# Side-chain changes in a nanobody against a Segatella winged helix-turn-helix regulator

A largely helical surface that mixes charged, polar and aliphatic groups poses a chemical problem: a binder must cover the nonpolar parts while compensating the polar ones for the water it displaces. The site considered here, on a winged helix-turn-helix transcriptional regulator from Segatella, is of this kind. It comprises a helical stretch, a second helical segment and the loop that follows it.

Target sequence, possibly a single domain of the protein: MEQPDLLQVKLTLHIQNEPVNEPVNEPVNERQQAILSTMKQNPSITRENLANKLDVSIATLKRELTSLRKKGYISRRGSDKNGQWIILKNQ

Starting nanobody: QVQLQESGGGLVQAGGSLRLSCKASGILLEKLLVTWYRQAPGKERELVALITPKGYIITVDSVKGRFTISRDNVQNTVYLEMNNLKPEDTAVYYCNAFDNRKNLSYWGQGTQVTVSS

Backbone model:
């Protein structure tokens, strides 16, 4: 069973049925959840090693990281090469 | 047609063991990101363990050392070996397979695991 575009489905339902004042986390797909789980266990992982472990291109990984950052799930402390990933939201 | 079927759930005493299976047809699990999720009553679904096509494994801290994910490419099946089970592990366990190249996700129907005190 293929899932529909989860972000669009969730946004539609959120607008129609959202309780007043309840915070809403934007959904993450299965690849993004794998990224978050990997970062939690290895906060120093480089983008290159993460892409390799998850079997995705570096370009795809960078787009996923941009998406996760915009959704407020991750931040990075320190430099691009020697920094650490910080998980800001639990999924 | 792609189908995932979980099996191996049931009722077990605390401290016991179960092995869950996720058998696939219509697609090769060896080429997919395969993840076990679980959902307890009243809680959100949570990731438990995953295995990538290259064999990289993540197991979340709450079950690390007790749960082991593995893959049998001949049987086209992914397993979750669960040892030293606790009542907190009670949940419906779901198998998910994600095709990174097609951005497609496949879900099984779930198998119930109930751990009694």
């Amino acid at each position: 069973m293929e899932q529909p575009d989860l972000l669009q489905v969730k946004l539609t339902l959120h607008i129609q049925n959202e309780p007043v004042n309840e915070p809403v986390n934007e959904p993450v797909n299965e690849r993004q959840q794998a990224i978050l789980s990997t970062m939690k266990q290895n906060p120093s992982i480089t983008r290159e090693n993460l892409a390799n472990k998850l079997d995705v291109s570096i370009a795809t990984l960078k787009r996923e990281l941009t998406s996760l950052r915009k959704k407020g799930y991750i931040s990075r402390r320190g430099s691009d090469k020697n920094g650490q990933w910080i998980i800001l939201k639990n999924q | 047609q792609v189908q995932l079927q979980e099996s191996g759930g049931g009722l077990v005493q605390a401290g016991g063991s179960l092995r869950l299976s996720c058998k696939a047809s219509g697609i090769l699990l060896e080429k997919l990101l395969v993840t076990w999720y679980r959902q307890a009553p009243g809680k959100e679904r949570e990731l438990v363990a995953l295995i990538t096509p290259k064999g990289y494994i993540i197991t979340v801290d709450s079950v690390k050392g007790r749960f082991t994910i593995s893959r049998d490419n001949v049987q086209n099946t992914v397993y979750l070996e669960m040892n030293n089970l606790k009542p907190e592990d009670t949940a419906v366990y779901y198998c998910n397979a994600f095709d990174n190249r097609k951005n497609l996700s496949y879900w099984g129907q779930g198998t119930q695991v109930t751990v009694s005190s």

All structures and outcomes come from prediction, and none has been measured. Residues are numbered sequentially along each chain, without an antibody numbering scheme.

In the starting model, the nanobody's CDR2 lies against target A34, T38, Q41 and N52 through D55. CDR3 meets target E30, R31, L54 and V56, while framework residues cover target E30 and Q33. Each step makes one change to the working design, the best sequence so far, and is judged against it.

## Step 1: N100Q

N100Q in CDR3 leaves predicted binding about the same. Like asparagine, glutamine hydrogen-bonds to target R31 and the backbone of target L54, and rests against target V56. The pose shifts, perhaps to accommodate the extra methylene, and binder N96 gains a hydrogen bond to target E30 with no net benefit. The working design keeps N100.

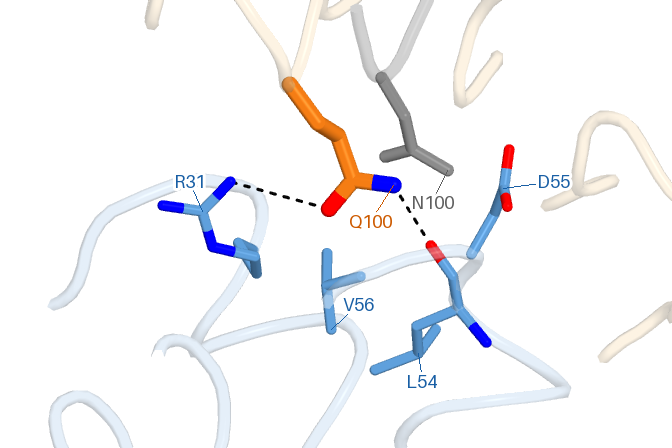
N100Q beside target R31, L54, D55 and V56, with the old side chain in gray, the new one in orange and target residues in blue. Dashes in these pictures mark polar contacts in a single prediction; the text follows the consensus of the predictions, so the two can differ.

## Step 2: Y56F

Y56F in CDR2 is favored by the calculation and enters the working design. Both rings lie against target T38 and K53, so the contacts do not explain the gain. The tyrosine hydroxyl has no hydrogen-bond partner on the target, and its removal may spare the cost of partly burying a polar group.

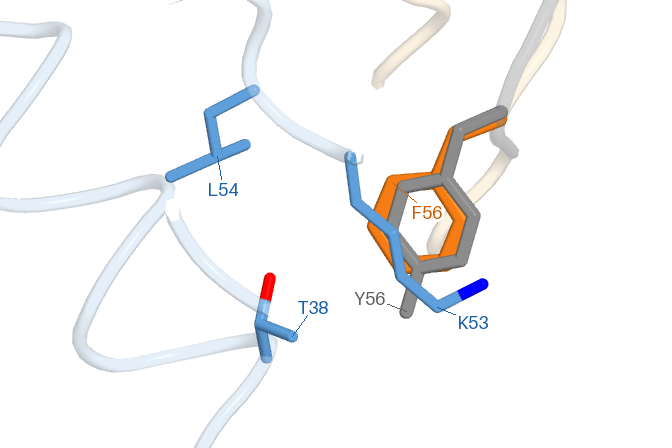
Y56F with target T38, K53 and L54.

## Step 3: I58N

With I58N, also in CDR2, the nanobody is predicted to bind more tightly. Isoleucine offers only hydrocarbon to the polar target residues S37, T38 and Q41. Asparagine gives up the T38 contact but hydrogen-bonds to the side chain and backbone of S37, and binder L47 now touches that serine too. An amide appears to suit this polar stretch of helix better, and N58 is carried forward.

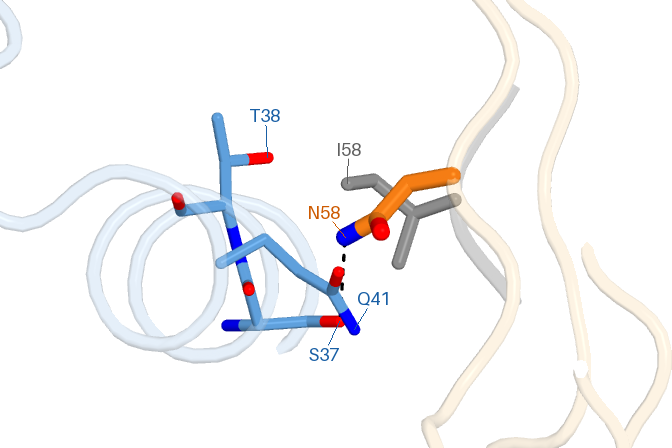
I58N with target S37, T38 and Q41.

## Step 4: N100W

N100W in CDR3 is strongly disfavored by the calculation. In the working design, N100 hydrogen-bonds to target R31 through its side chain and backbone, and also to the backbone of target L54 and D55. Tryptophan trades this network for packing against target R31, V56 and T60. Binder F56 gains contact with target L54, but binder N58 and T59 lose target Q41, and binder L33 loses target A34. Added bulk seems a poor substitute for the amide's hydrogen bonds, and N100 stays.

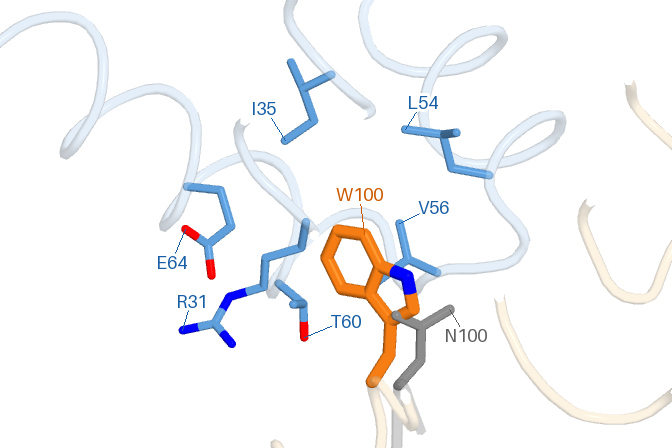
N100W with target R31, I35, L54, V56, T60 and E64, the old binder overlaid on the new pose.

## Step 5: N58D

Predicted binding is much weaker with N58D in CDR2. The pose shifts, and the aspartate leaves target S37 and Q41 to form a salt bridge with target R69 and a hydrogen bond with target S75. Binder T59 loses its backbone hydrogen bond to target Q41, and binder F98 its contact with target E30. The new ion pair apparently does not repay the disruption, and the change is dropped.

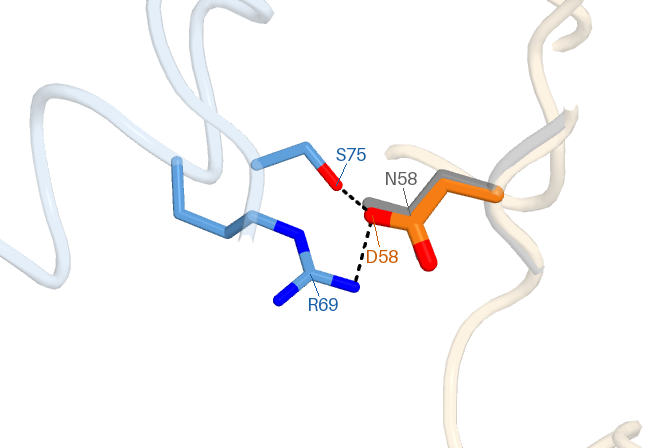
N58D with target R69 and S75, the old binder overlaid on the new pose.

## Step 6: F56Y

F56Y, which restores the original CDR2 tyrosine, gives weaker predicted binding. The ring again contacts target T38 and K53 with or without its hydroxyl. Although the contacts reveal no cause, the preference seen in step 2 holds with binder N58 present, and F56 is retained.

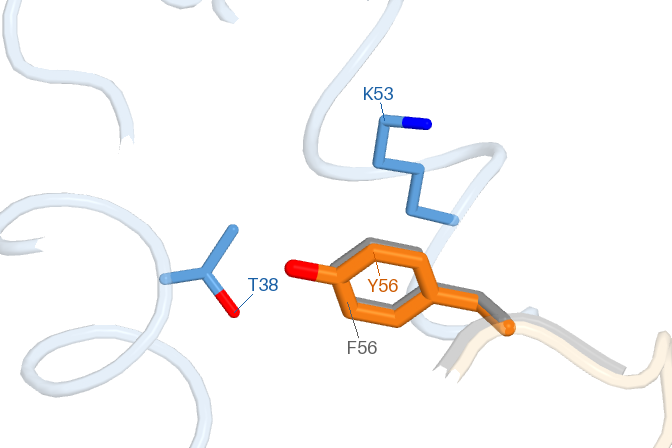
F56Y with target T38 and K53.

## Step 7: N100D

The N100D variant is predicted to bind far more weakly. Aspartate forms a salt bridge with target R31 but loses the hydrogen bonds to the backbone of target L54 and D55, along with the contact to target V56. Binder N103 also releases target R31, while binder F56 gains target L54. A carboxylate cannot donate hydrogen bonds as an amide does, which plausibly outweighs the matching charge. The change is not kept.

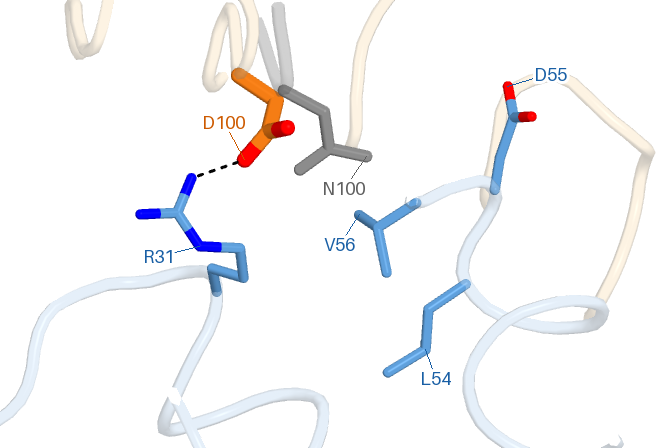
N100D with target R31, L54, D55 and V56.

## Step 8: S105Y

The calculation strongly disfavors S105Y in CDR3. Serine hydrogen-bonds to target E30, whereas the tyrosine variant cannot be placed reliably on the target, leaving its contacts unknown. A large ring may not fit around this glutamate, which binder Y37, N96 and W107 already flank. S105 remains.

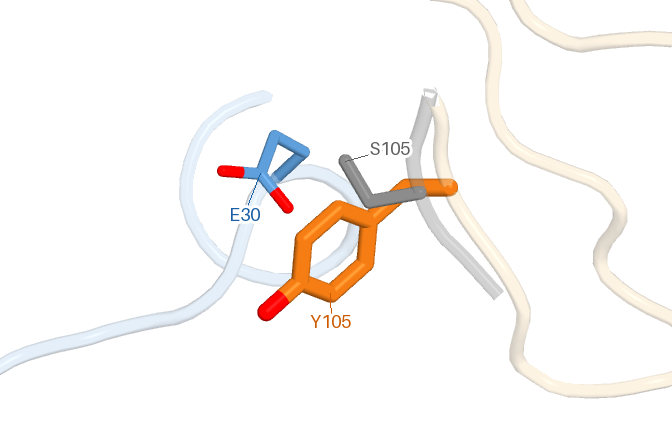
S105Y with target E30, the variant overlaid on the earlier design's pose.

## Step 9: F98M

F98M in CDR3 makes predicted binding much weaker. Phenylalanine lies against target E30 and R31, but methionine reaches only R31, and binder L33 loses contact with target A34. A flat, rigid ring may cover the aliphatic parts of these charged side chains better than a flexible chain does. The working design keeps F98.

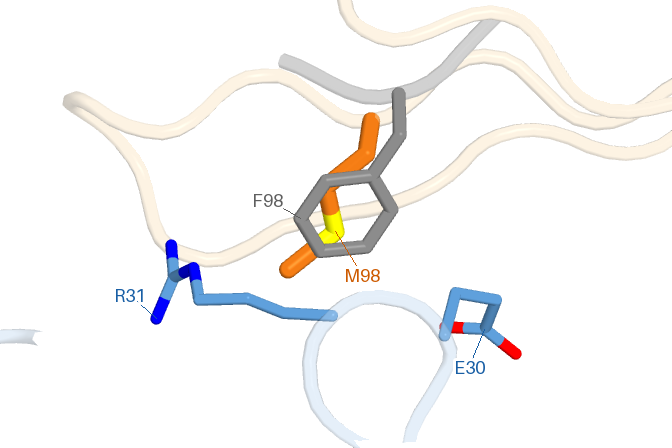
F98M with target E30 and R31.

## Step 10: T52A

Predicted binding is stronger with T52A in CDR2, and the change is adopted. Threonine hydrogen-bonds to the backbone of target K53 and sits against target L54, while alanine only grazes them. Binder F56 gains contact with target L54, although binder L33, N58 and F98 lose their packing with target A34, Q41 and E30, respectively. These contacts, mostly losses, do not account for the improvement. One possibility is that a smaller side chain lets the nearby ring settle more comfortably.

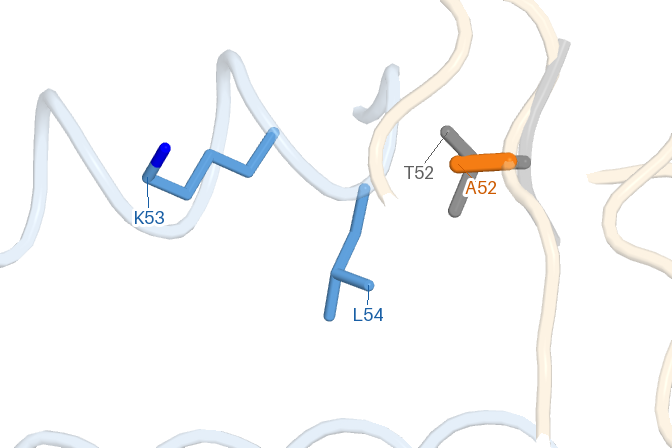
T52A with target K53 and L54.

## Step 11: N96H

N96H in CDR3 is heavily disfavored by the calculation. Histidine touches target E30 as asparagine does, but the hydrogen bond from binder S105 to that glutamate disappears. The ring may crowd the glutamate out of position, so that the cost falls on a neighbor's contact. N96 is retained.

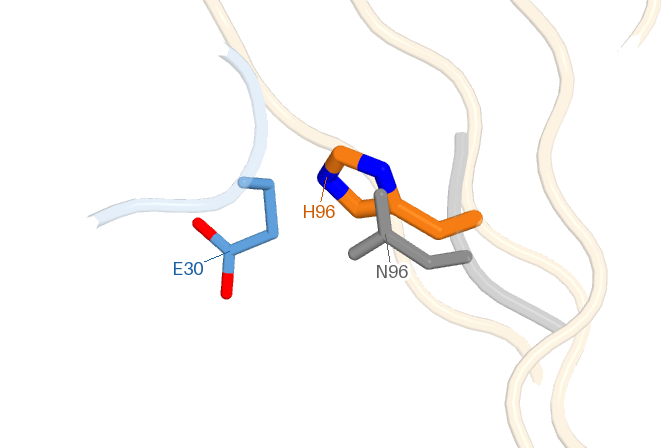
N96H with target E30.

## Step 12: N96Y

With N96Y, the nanobody is predicted to bind much more weakly. Contact with target E30 persists, and binder S105 again loses its hydrogen bond. Binder K54 also loses its salt bridge to target D55, and binder N100 its bond to the backbone of target L54, although binder L50 gains contact with that leucine. Both rings tried at position 96 thus suggest limited room, and the working design is unchanged.

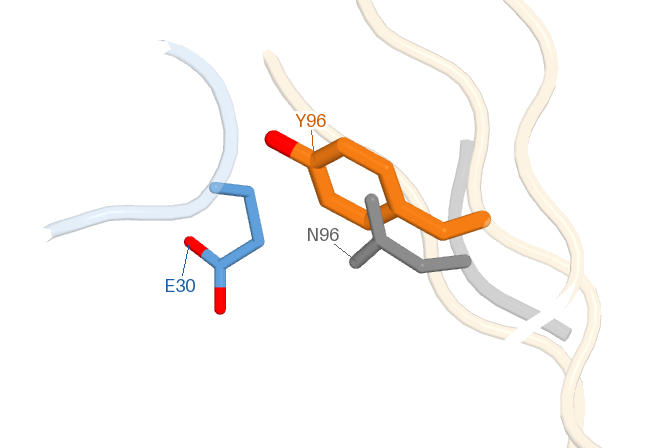
N96Y with target E30.

## Step 13: N58D

N58D, now made in the presence of binder A52, again yields far weaker predicted binding and is discarded. This time aspartate stays beside target S37 and Q41 and hydrogen-bonds to the serine side chain, but the bond to the serine backbone is gone. Together with step 5, this suggests that the position needs the amide's donor group, tolerates a negative charge poorly, or both.

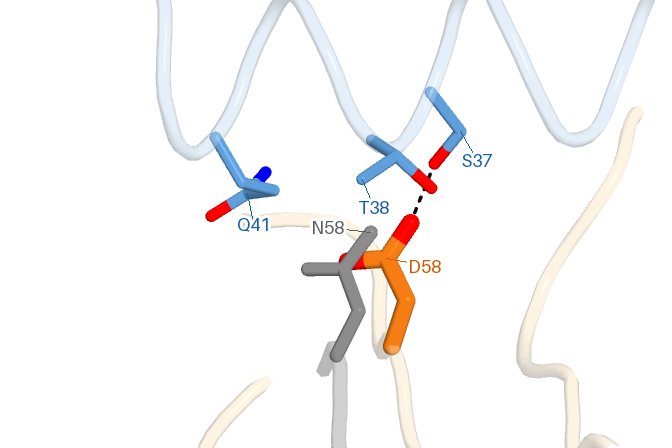
N58D with target S37, T38 and Q41.

## Step 14: N100R

N100R is disfavored by a wide margin in the calculation. No dependable model of the complex emerges, so any explanation is tentative. Arginine would bring a long, positive side chain next to target R31, where the compact asparagine links that residue to the backbone of target L54 and D55. N100 stays.

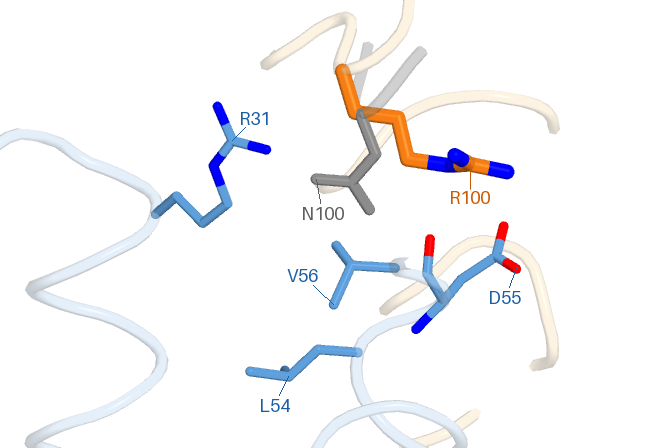
N100R with target R31, L54, D55 and V56.

## Step 15: L33Y

The CDR1 variant L33Y is predicted to bind far more weakly and is set aside. Leucine makes only marginal contact with target A34 and L54, and the variant's position on the target is uncertain. Light contact need not mean spare room: tyrosine may clash with the target or disturb the neighboring binder loops.

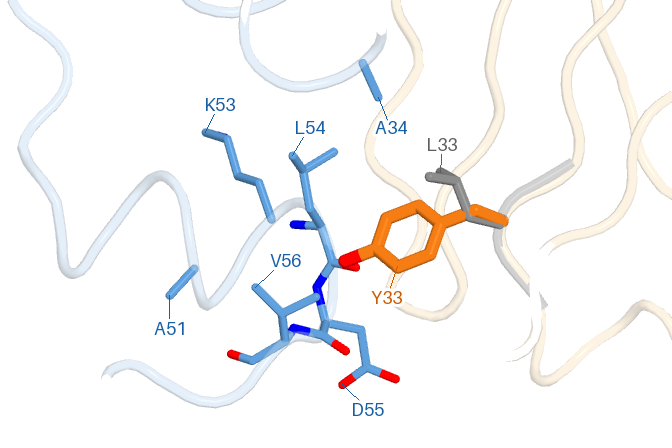
L33Y with target A34, A51, K53, L54, D55 and V56, the variant overlaid on the earlier design's pose.

## Step 16: K54M

Predicted binding is much weaker after K54M in CDR2. Lysine hydrogen-bonds to target N52 and forms a salt bridge with target D55. Methionine is similarly unbranched but lacks the ammonium group behind those interactions. That loss is the likely cause, though the variant yields no trustworthy pose to confirm it. K54 is kept.

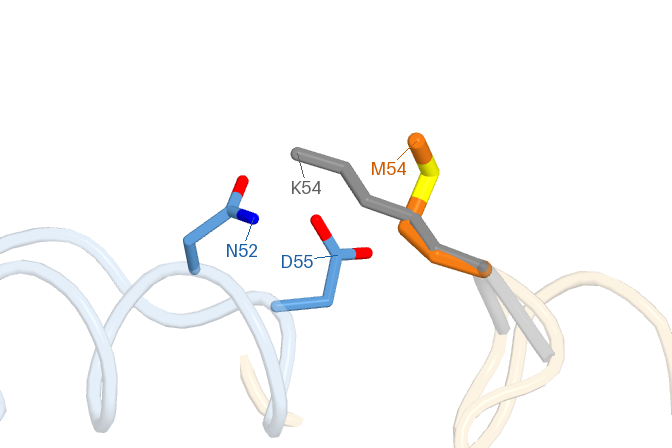
K54M with target N52 and D55, the variant overlaid on the earlier design's pose.

## Y56F/I58N/T52A

The best design overall is Y56F/I58N/T52A, with every retained change in CDR2. Its predicted binding is far stronger than that of the starting nanobody, and its interface is modelled with confidence.

Final sequence: QVQLQESGGGLVQAGGSLRLSCKASGILLEKLLVTWYRQAPGKERELVALIAPKGFINTVDSVKGRFTISRDNVQNTVYLEMNNLKPEDTAVYYCNAFDNRKNLSYWGQGTQVTVSS

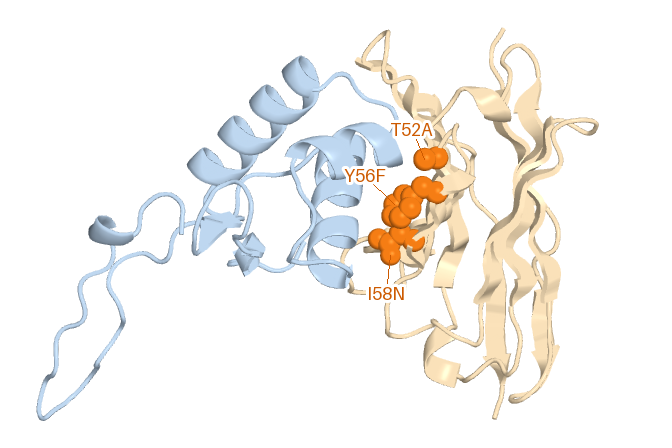
The whole final complex, with the target in pale blue, the binder in pale orange and the Y56F/I58N/T52A side chains as orange spheres.

## What the target wants from a binder

The predictions favor neutral amides where the target offers backbone hydrogen bonds. Binder N58 engages target S37, and binder N100 joins target R31 to the backbone of target L54 and D55. Glutamine does about as well at 100 in the starting design, whereas aspartate at either position, or tryptophan or arginine at 100, is strongly disfavored.

Elsewhere in CDR2, the calculation prefers phenylalanine to tyrosine at 56, against target T38, K53 and L54, and alanine to threonine at 52. It also favors keeping the positive lysine at 54, facing target N52 and D55.

Around target E30 and R31, the favored binder keeps an aromatic ring at 98 and small polar side chains at 96 and 105. Binder Y37, L47, L50, N103 and W107 complete the modelled interface but are untested. The predictions argue against introducing rings at binder positions 33, 96, 100 and 105, and against giving up an amide's hydrogen bonds to gain a salt bridge.